A nanobody against holo-[acyl-carrier-protein] synthase

The target is holo-[acyl-carrier-protein] synthase from Mycobacteriales, and the binder is a nanobody. Every structure and verdict here comes from computation, not from measured affinity.

Target sequence: MNRVGIDIAEVARVEESLALFGPRFTTRVFTSREIDDCAGDARRLTARWAAKEAAVKALRLGPDVPTPPREAEVVGTPHGPELRLHGGLAAHARRQGWIRAELSLTHTDASAAAVVLAELAEPDPGR

Starting design: EVQLVESGGGLVQAGGSLRLSCVASGINIKYDTLAWYRQPPGNERDWVATIKGGTLYYADSVKGRFTVSRDNAKNTLYLQMNSLEPEDTATYYCWDHFMDIWGQGTLVTVSS

Backbone model:
Amino acid sequence: MNRVGIDIAEVARVEESLALFGPRFTTRVFTSREIDDCAGDARRLTARWAAKEAAVKALRLGPDVPTPPREAEVVGTPHGPELRLHGGLAAHARRQGWIRAELSLTHTDASAAAVVLAELAEPDPGR
Amino acid sequence: EVQLVESGGGLVQAGGSLRLSCVASGINIKYDTLAWYRQPPGNERDWVATIKGGTLYYADSVKGRFTVSRDNAKNTLYLQMNSLEPEDTATYYCWDHFMDIWGQGTLVTVSS
Repeated sequence: MNRVGIDIAEVARVEESLALFGPRFTTRVFTSREIDDCAGDARRLTARWAAKEAAVKALRLGPDVPTPPREAEVVGTPHGPELRLHGGLAAHARRQGWIRAELSLTHTDASAAAVVLAELAEPDPGR
Repeated sequence: EVQLVESGGGLVQAGGSLRLSCVASGINIKYDTLAWYRQPPGNERDWVATIKGGTLYYADSVKGRFTVSRDNAKNTLYLQMNSLEPEDTATYYCWDHFMDIWGQGTLVTVSS
């Protein structure tokens, strides 16, 4: 069984927050690894934000559940960005039976988008 | 400085009404997912209401009595609480998803 989340985000919003608050904004929303991987590029940061939103959508959590952005981390690798879940979001994924999650990102000068595709274990019908 | 500041709490009789405000400073909340939570004395924090895009969500216990809204010009989230009951007694907190910040809370006490 698969679940999908998709999000599109505006670079200008991240640019505004960077201009007003700098590290006070980025350290609250992004991990140090995400900040380093983006090297100050607002378009790349916006793609990470979109990925966090896409991951939350794929988790299908109700409106009652807080979703701290740092718990959905995007890690750069030689083979592209990968999604890592932590804390409460990781616990939700485990309870749902998430086996793996795939991530794809893209951006323009104005917008960024992310898609998360999660594969879930099938429930055991004989139990 | 990025802050959310709740206000409007106080002592009110059962059946009464209060309007809580959550004023944001240092951020623009126009497009954010925003929520109200409450913590009754000696209990865990409970979800009350969320505004996400154009959609409003409410806990079953407050549906029909509470209304969440947002005034973008004042950068303020509101919670209108009507037909208050003693079980609504709690410290009320607002939360901004985008910045992952909480206010310090405002106490609401509903007397019988």

Numbering runs sequentially along each chain, not by an antibody scheme. The starting design lays CDR3 against a largely helical surface. Its Phe98 packs on the target's Arg13, Phe25 and Trp49, while its His97 hydrogen-bonds to the target's Glu53 and Thr67. Binder residues 99 to 101 lie along the target's Arg28. The nanobody's framework and CDR2 meet a target loop running from Pro63 to Pro69, and CDR1 reaches the target's Arg13 and Phe21. Each round edits the baseline, meaning the best design so far.

Round 1. The Y31Q and H97L variant is scored against the baseline, and its predicted binding is worse. Tyr31 in CDR1 only grazes the target's Arg13, but His97 in CDR3 packs on the target's Trp49 and Thr67 and hydrogen-bonds to Glu53 and Thr67. Leucine's side chain cannot make those bonds, a plausible cost, though the variant has no reliable pose to inspect.

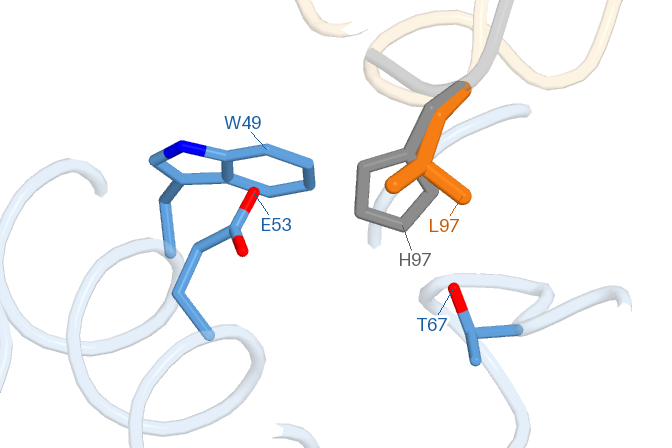
H97L beside the target's Trp49, Glu53 and Thr67, with the old side chain gray, the new one orange and target residues blue. Each close-up shows one of several predicted models, with close polar atoms joined by dashes; the text goes by what most predictions agree on, which may be fewer bonds.

Round 2. Under evaluation are T50L and F98E, and the result is a looser predicted binder. Thr50 in CDR2 hydrogen-bonds to the backbone of the target's Pro63, and leucine lacks its hydroxyl. Glutamate puts a charge where Phe98 lies against the target's aromatic Phe25 and Trp49. Either edit could explain why the complex cannot be modelled with confidence.

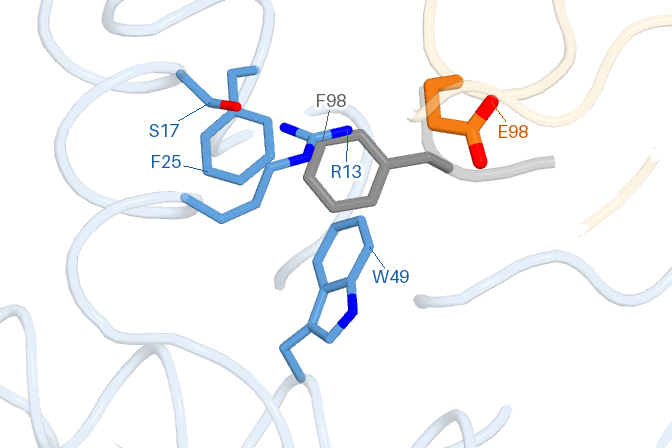
F98E with the target's Arg13, Phe25 and Trp49.

Round 3. Consider D32Q with W95M, which tends to worsen computed binding. Asp32 in CDR1 forms a salt bridge with the target's Arg13, and Trp95 in CDR3 packs on the target's Pro66. The edits remove the charge and a broad ring well suited to lying against proline. No dependable pose emerges to show which matters.

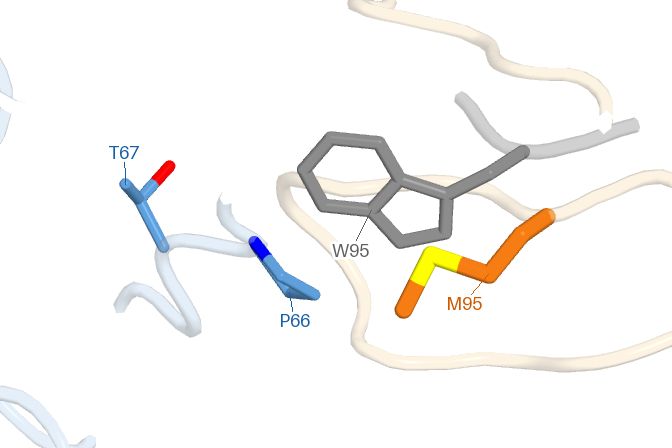
W95M with the target's Pro66 and Thr67.

Round 4. The call for T50D and Y57H is that predicted binding is down. Both CDR2 positions meet the target's Pro63, Thr50 by a hydrogen bond and Tyr57 by packing. Aspartate normally cannot donate a hydrogen bond to a backbone carbonyl, and histidine offers a smaller ring. These explanations remain inferences, since the variant's placement is uncertain.

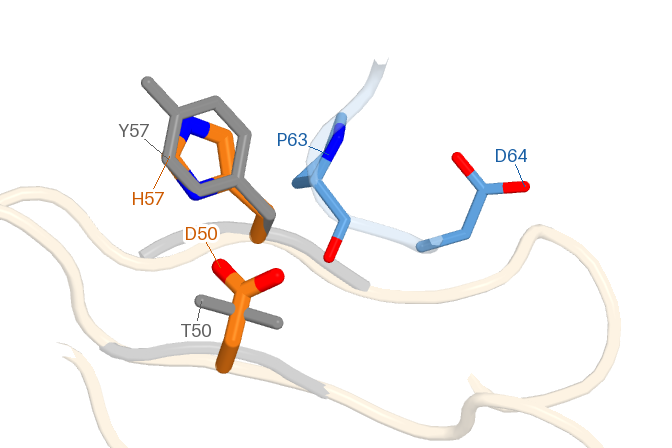
T50D and Y57H, laid onto the earlier design's pose, with the target's Pro63 and Asp64.

Round 5. Computationally, the binder carrying D32S and Y57D compares unfavorably with the baseline. Serine cannot keep Asp32's salt bridge to the target's Arg13, and aspartate replaces the ring on the target's Pro63 with a short, charged group. Either loss might account for the lack of a convincing pose.

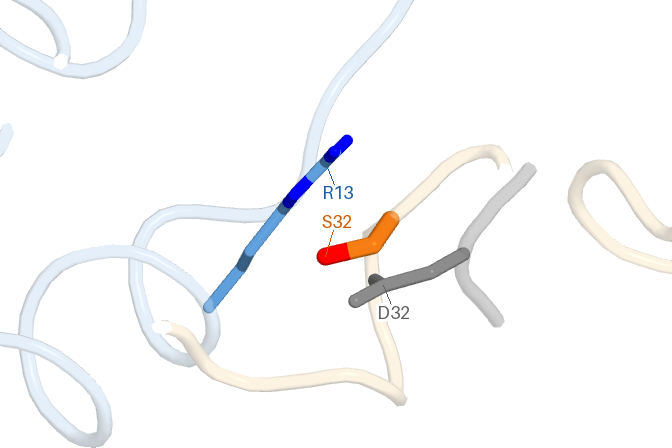
D32S with the target's Arg13.

Round 6. Scored against the baseline, the N28F and F98Q variant has about the same predicted binding. In CDR1, Asn28 merely brushes the target's Glu16, whereas Phe28 packs on Glu16, Leu20 and Phe21. Gln98 gives up packing on the target's Arg13 and Phe25, keeps Trp49 and hydrogen-bonds to Glu53. Elsewhere, the binder's Tyr31 gains a hydrogen bond and Met99 gains packing, while Val2, Tyr37 and His97 lose some packing. Gains and losses seem to cancel, and the baseline stays.

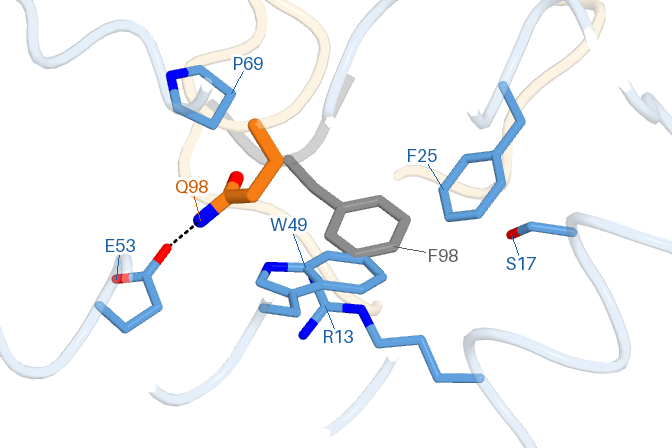
F98Q with the target's Arg13, Phe25, Trp49 and Glu53.

Round 7. With G26K and F98L under evaluation, the nanobody is predicted to bind more loosely. Gly26 in CDR1 sits at the fringe of the target's Phe21, and lysine adds bulk and charge there. Leucine keeps position 98 hydrophobic, but its branched shape may fit against the target's Phe25 and Trp49 less well. No trustworthy pose is available to check either idea.

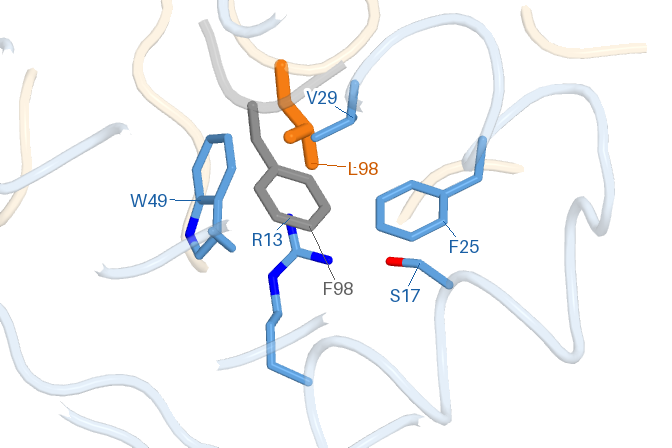
F98L with the target's Arg13, Phe25 and Trp49.

Round 8. Consider T50V and I101D, which together tend to weaken modelled binding. Valine has threonine's shape without the hydroxyl for bonding to the target's Pro63 backbone. Ile101 in CDR3 packs on the target's Arg28, and although aspartate might pair with that arginine, no credible pose appears. Every Thr50 replacement so far accompanies a decline, which suggests the hydroxyl is useful, but none is tested alone.

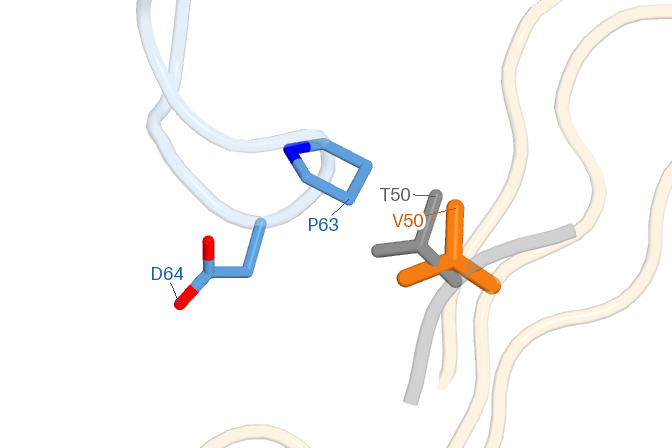
T50V with the target's Pro63 and Asp64.

Round 9. For H97Y and F98W, the call is that computed binding is down. His97 and Phe98 both pack on the target's Trp49, and each edit enlarges a ring. The pair may crowd this site or disturb the bonds from position 97 to the target's Glu53 and Thr67, though the pose is too uncertain to tell.

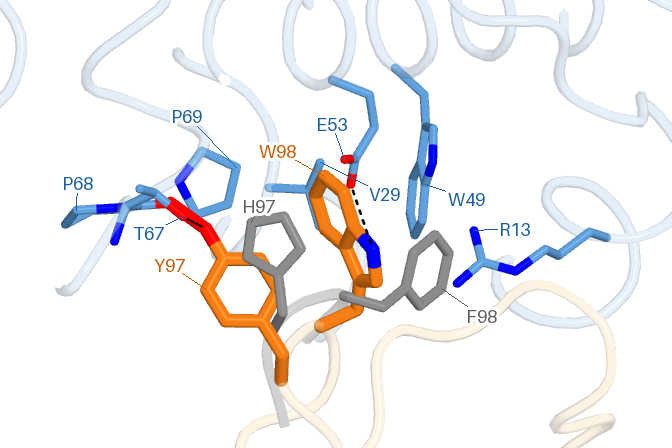
H97Y and F98W with the target's Arg13, Trp49, Glu53 and Thr67.

Round 10. In the computation, the binder carrying D32A and D100I fares unfavorably against the baseline. Alanine removes the salt bridge to the target's Arg13. Asp100 in CDR3 packs on the target's Pro68 and Pro69 and bonds through its backbone to Arg28. Isoleucine could in principle do both, so the old contacts do not explain its part, and the variant finds no settled pose.

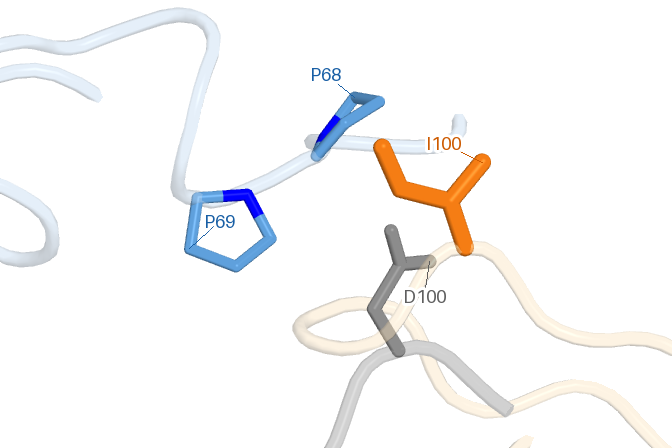
D100I with the target's Pro68 and Pro69.

Round 11. The Y31L and D100R variant is weighed against the baseline, and its predicted binding is judged worse. Leucine alters only a slight contact with the target's Arg13. Arginine replaces a short acid with a long, positive side chain near the target's Arg28. Repulsion or crowding is plausible, but there is no reliable pose to confirm it.

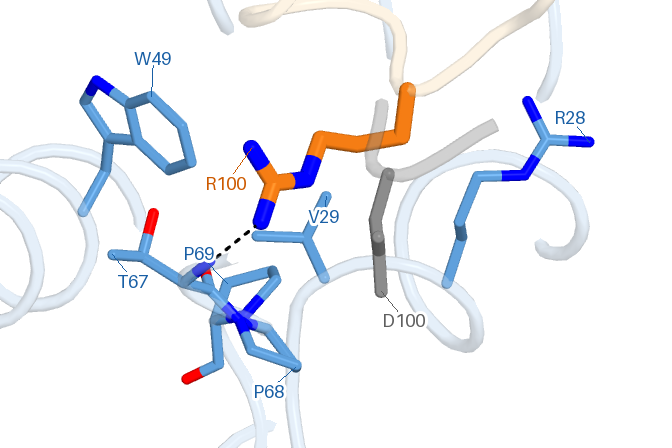
D100R with the target's Arg28, Pro68 and Pro69.

Round 12. Under evaluation are H97R and F98M, and the result is a tighter predicted binder. Arg97 turns histidine's hydrogen bond with the target's Glu53 into a salt bridge. It keeps the packing and hydrogen bonds at Thr67 but no longer packs on Trp49. Met98 retains the target's Phe25 and Trp49 while letting go of Arg13. The binder's Met99 gains packing on the target's Arg28, while Val2 loses the target's Phe21 and Asp100 loses Pro69. A charge pair beside a flexible hydrophobic side chain probably suits this site, and both edits enter the baseline.

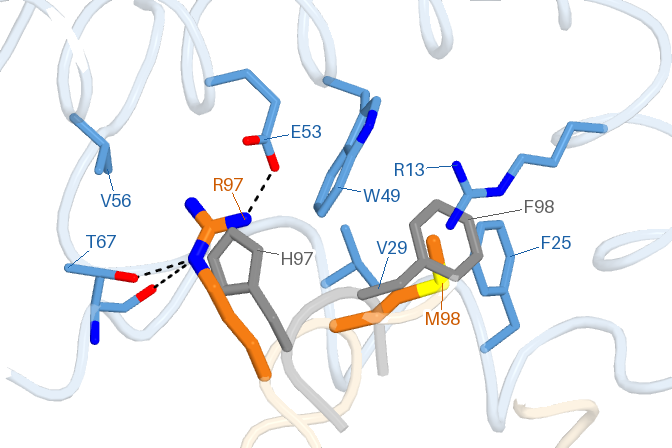
H97R and F98M with the target's Phe25, Trp49, Glu53 and Thr67.

Round 13. Consider G26D with R97L, which tends to worsen predicted binding. Where Gly26 only grazes the target's Phe21, Asp26 forms a salt bridge with Arg24. Leu97, however, loses the bonds to the target's Glu53 and Thr67 and only skims the loop. The binder's Tyr37, Trp47 and Trp95 also lose loop contacts. Its Lys52 picks up the target's Glu53 and its Tyr31 bonds to the target's Glu16, but these gains apparently cannot make up for the loosened hold on the loop.

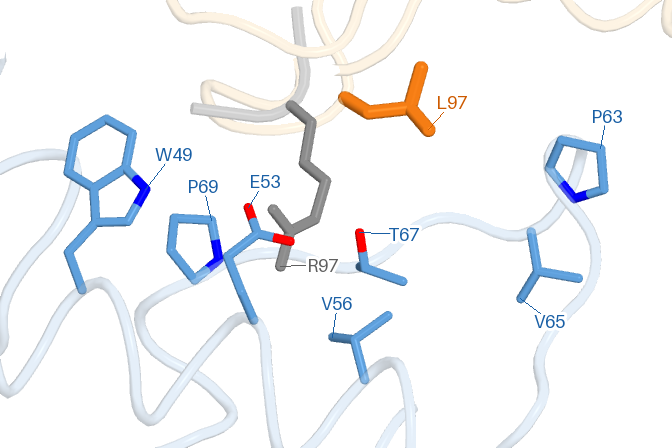
R97L with the target's Glu53, Pro63, Val65 and Thr67.

Round 14. The call for N28T and M99F is that predicted binding is up. Thr28, like the asparagine before it, makes only glancing contact. Phe99 keeps methionine's packing on the target's Phe25 and Arg28 and the backbone bond to Arg28, and it also reaches Phe21. A ring meeting both target phenylalanines is the likelier source of the gain, though the edits are not separated. The binder's Asp32 loses its salt bridge to the target's Arg13, so that bridge seems dispensable here. Both edits are carried forward.

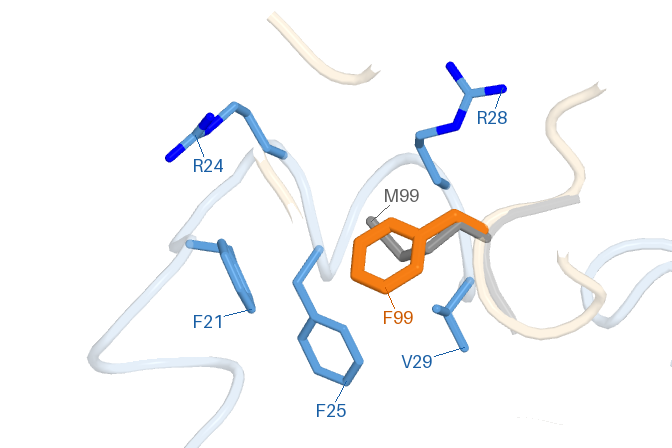
M99F with the target's Phe21, Phe25 and Arg28.

Round 15. Computationally, the binder carrying I27Y and F99M compares unfavorably with the baseline. Tyr27 in CDR1 packs on the target's Phe21, which Ile27 only brushes in this baseline. The binder's Thr28 joins it, and Val2 gains packing on the target's Arg28. Met99 keeps the target's Phe25 and Arg28 but loses Phe21. Covering Phe21 from CDR1 apparently does not substitute for the ring at position 99.

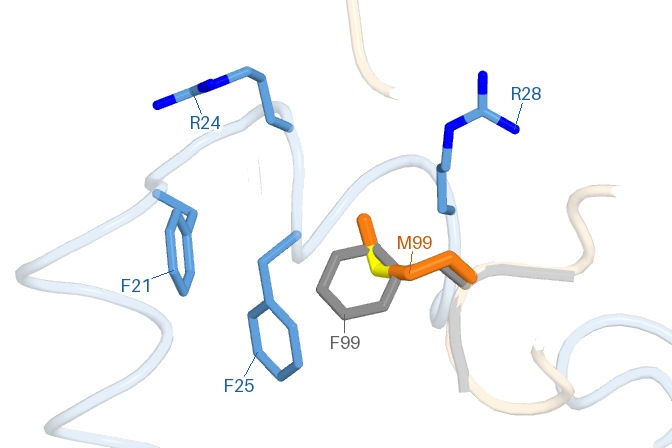
F99M with the target's Phe21, Phe25 and Arg28.

Round 16. The R97Q and M98Y variant is scored against the baseline, and its predicted binding is far worse. Glutamine can hydrogen-bond but cannot replace Arg97's salt bridge with the target's Glu53. Tyrosine puts a large, rigid group where Met98 fits against the target's Phe25 and Trp49. Both may contribute, and no convincing pose remains.

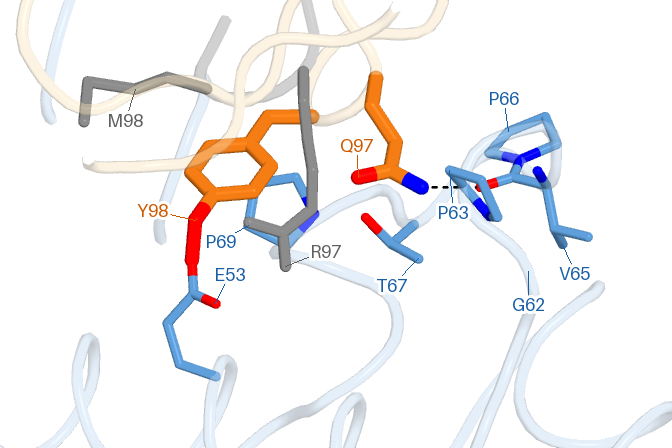
R97Q and M98Y with the target's Glu53, Pro66 and Thr67.

Round 17. Under evaluation are Y31A and F99Q, and the result is a far looser predicted binder. Tyr31 packs on the target's Arg13 in this baseline, whereas Ala31 makes no lasting contact. Gln99 gives up the target's Phe21 and Phe25 and the backbone bond to Arg28, which it now just grazes. Removing both aromatic rings probably strips away too much packing.

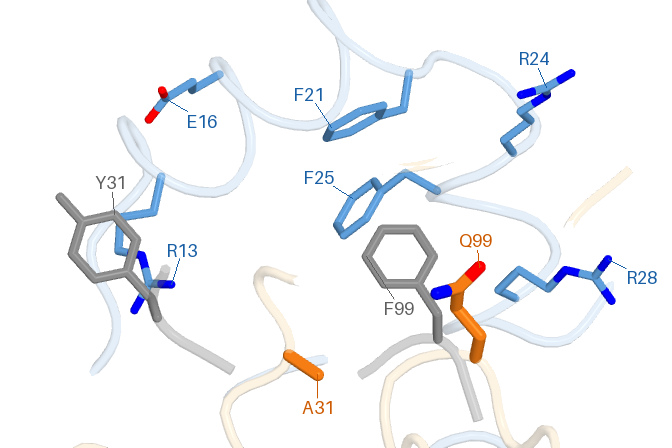
Y31A and F99Q with the target's Arg13, Phe21, Phe25 and Arg28.

The best design overall comes from round 14 and carries N28T, H97R, F98M and M99F. It is predicted to bind far better than the start, with moderate confidence in the modelled interface.

Final design: EVQLVESGGGLVQAGGSLRLSCVASGITIKYDTLAWYRQPPGNERDWVATIKGGTLYYADSVKGRFTVSRDNAKNTLYLQMNSLEPEDTATYYCWDRMFDIWGQGTLVTVSS

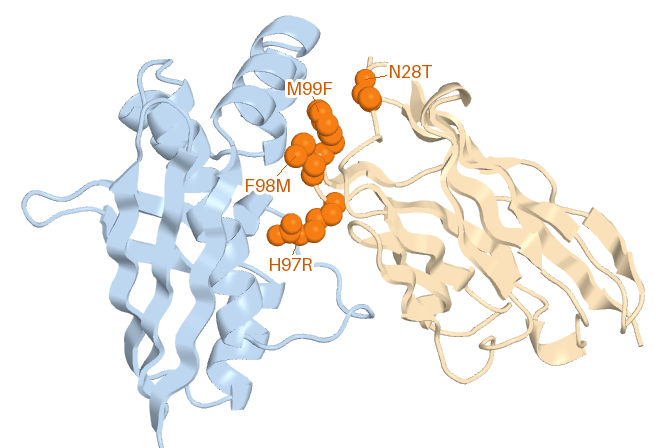
The whole final complex, with the target pale blue, the binder pale orange and side chains that differ from the start as orange spheres.

The predictions favor an interface centered on CDR3. Position 97 does best with a long, positive side chain that pairs with the target's Glu53 and bonds to Thr67. Position 98 does best with flexible methionine against the target's Phe25 and Trp49, although phenylalanine and glutamine also yield modelled complexes. Position 99 favors an aromatic ring spanning the target's Phe21, Phe25 and Arg28, with the binder's Asp100 and Ile101 continuing the hold on Arg28.

Around that core, the predictions favor keeping the binder's Tyr37, Trp47, Tyr57 and Trp95 against the target's proline-rich loop, Thr50's hydroxyl at the target's Pro63, and Tyr31 on the target's Arg13. They disfavor leucine, tyrosine or glutamine at 97, a charge, a branched chain or a larger ring at 98, and loss of the ring at 99. They also argue against trading these central contacts for new ones in CDR1. Because every edit is tested with a partner, each of these preferences remains an inference.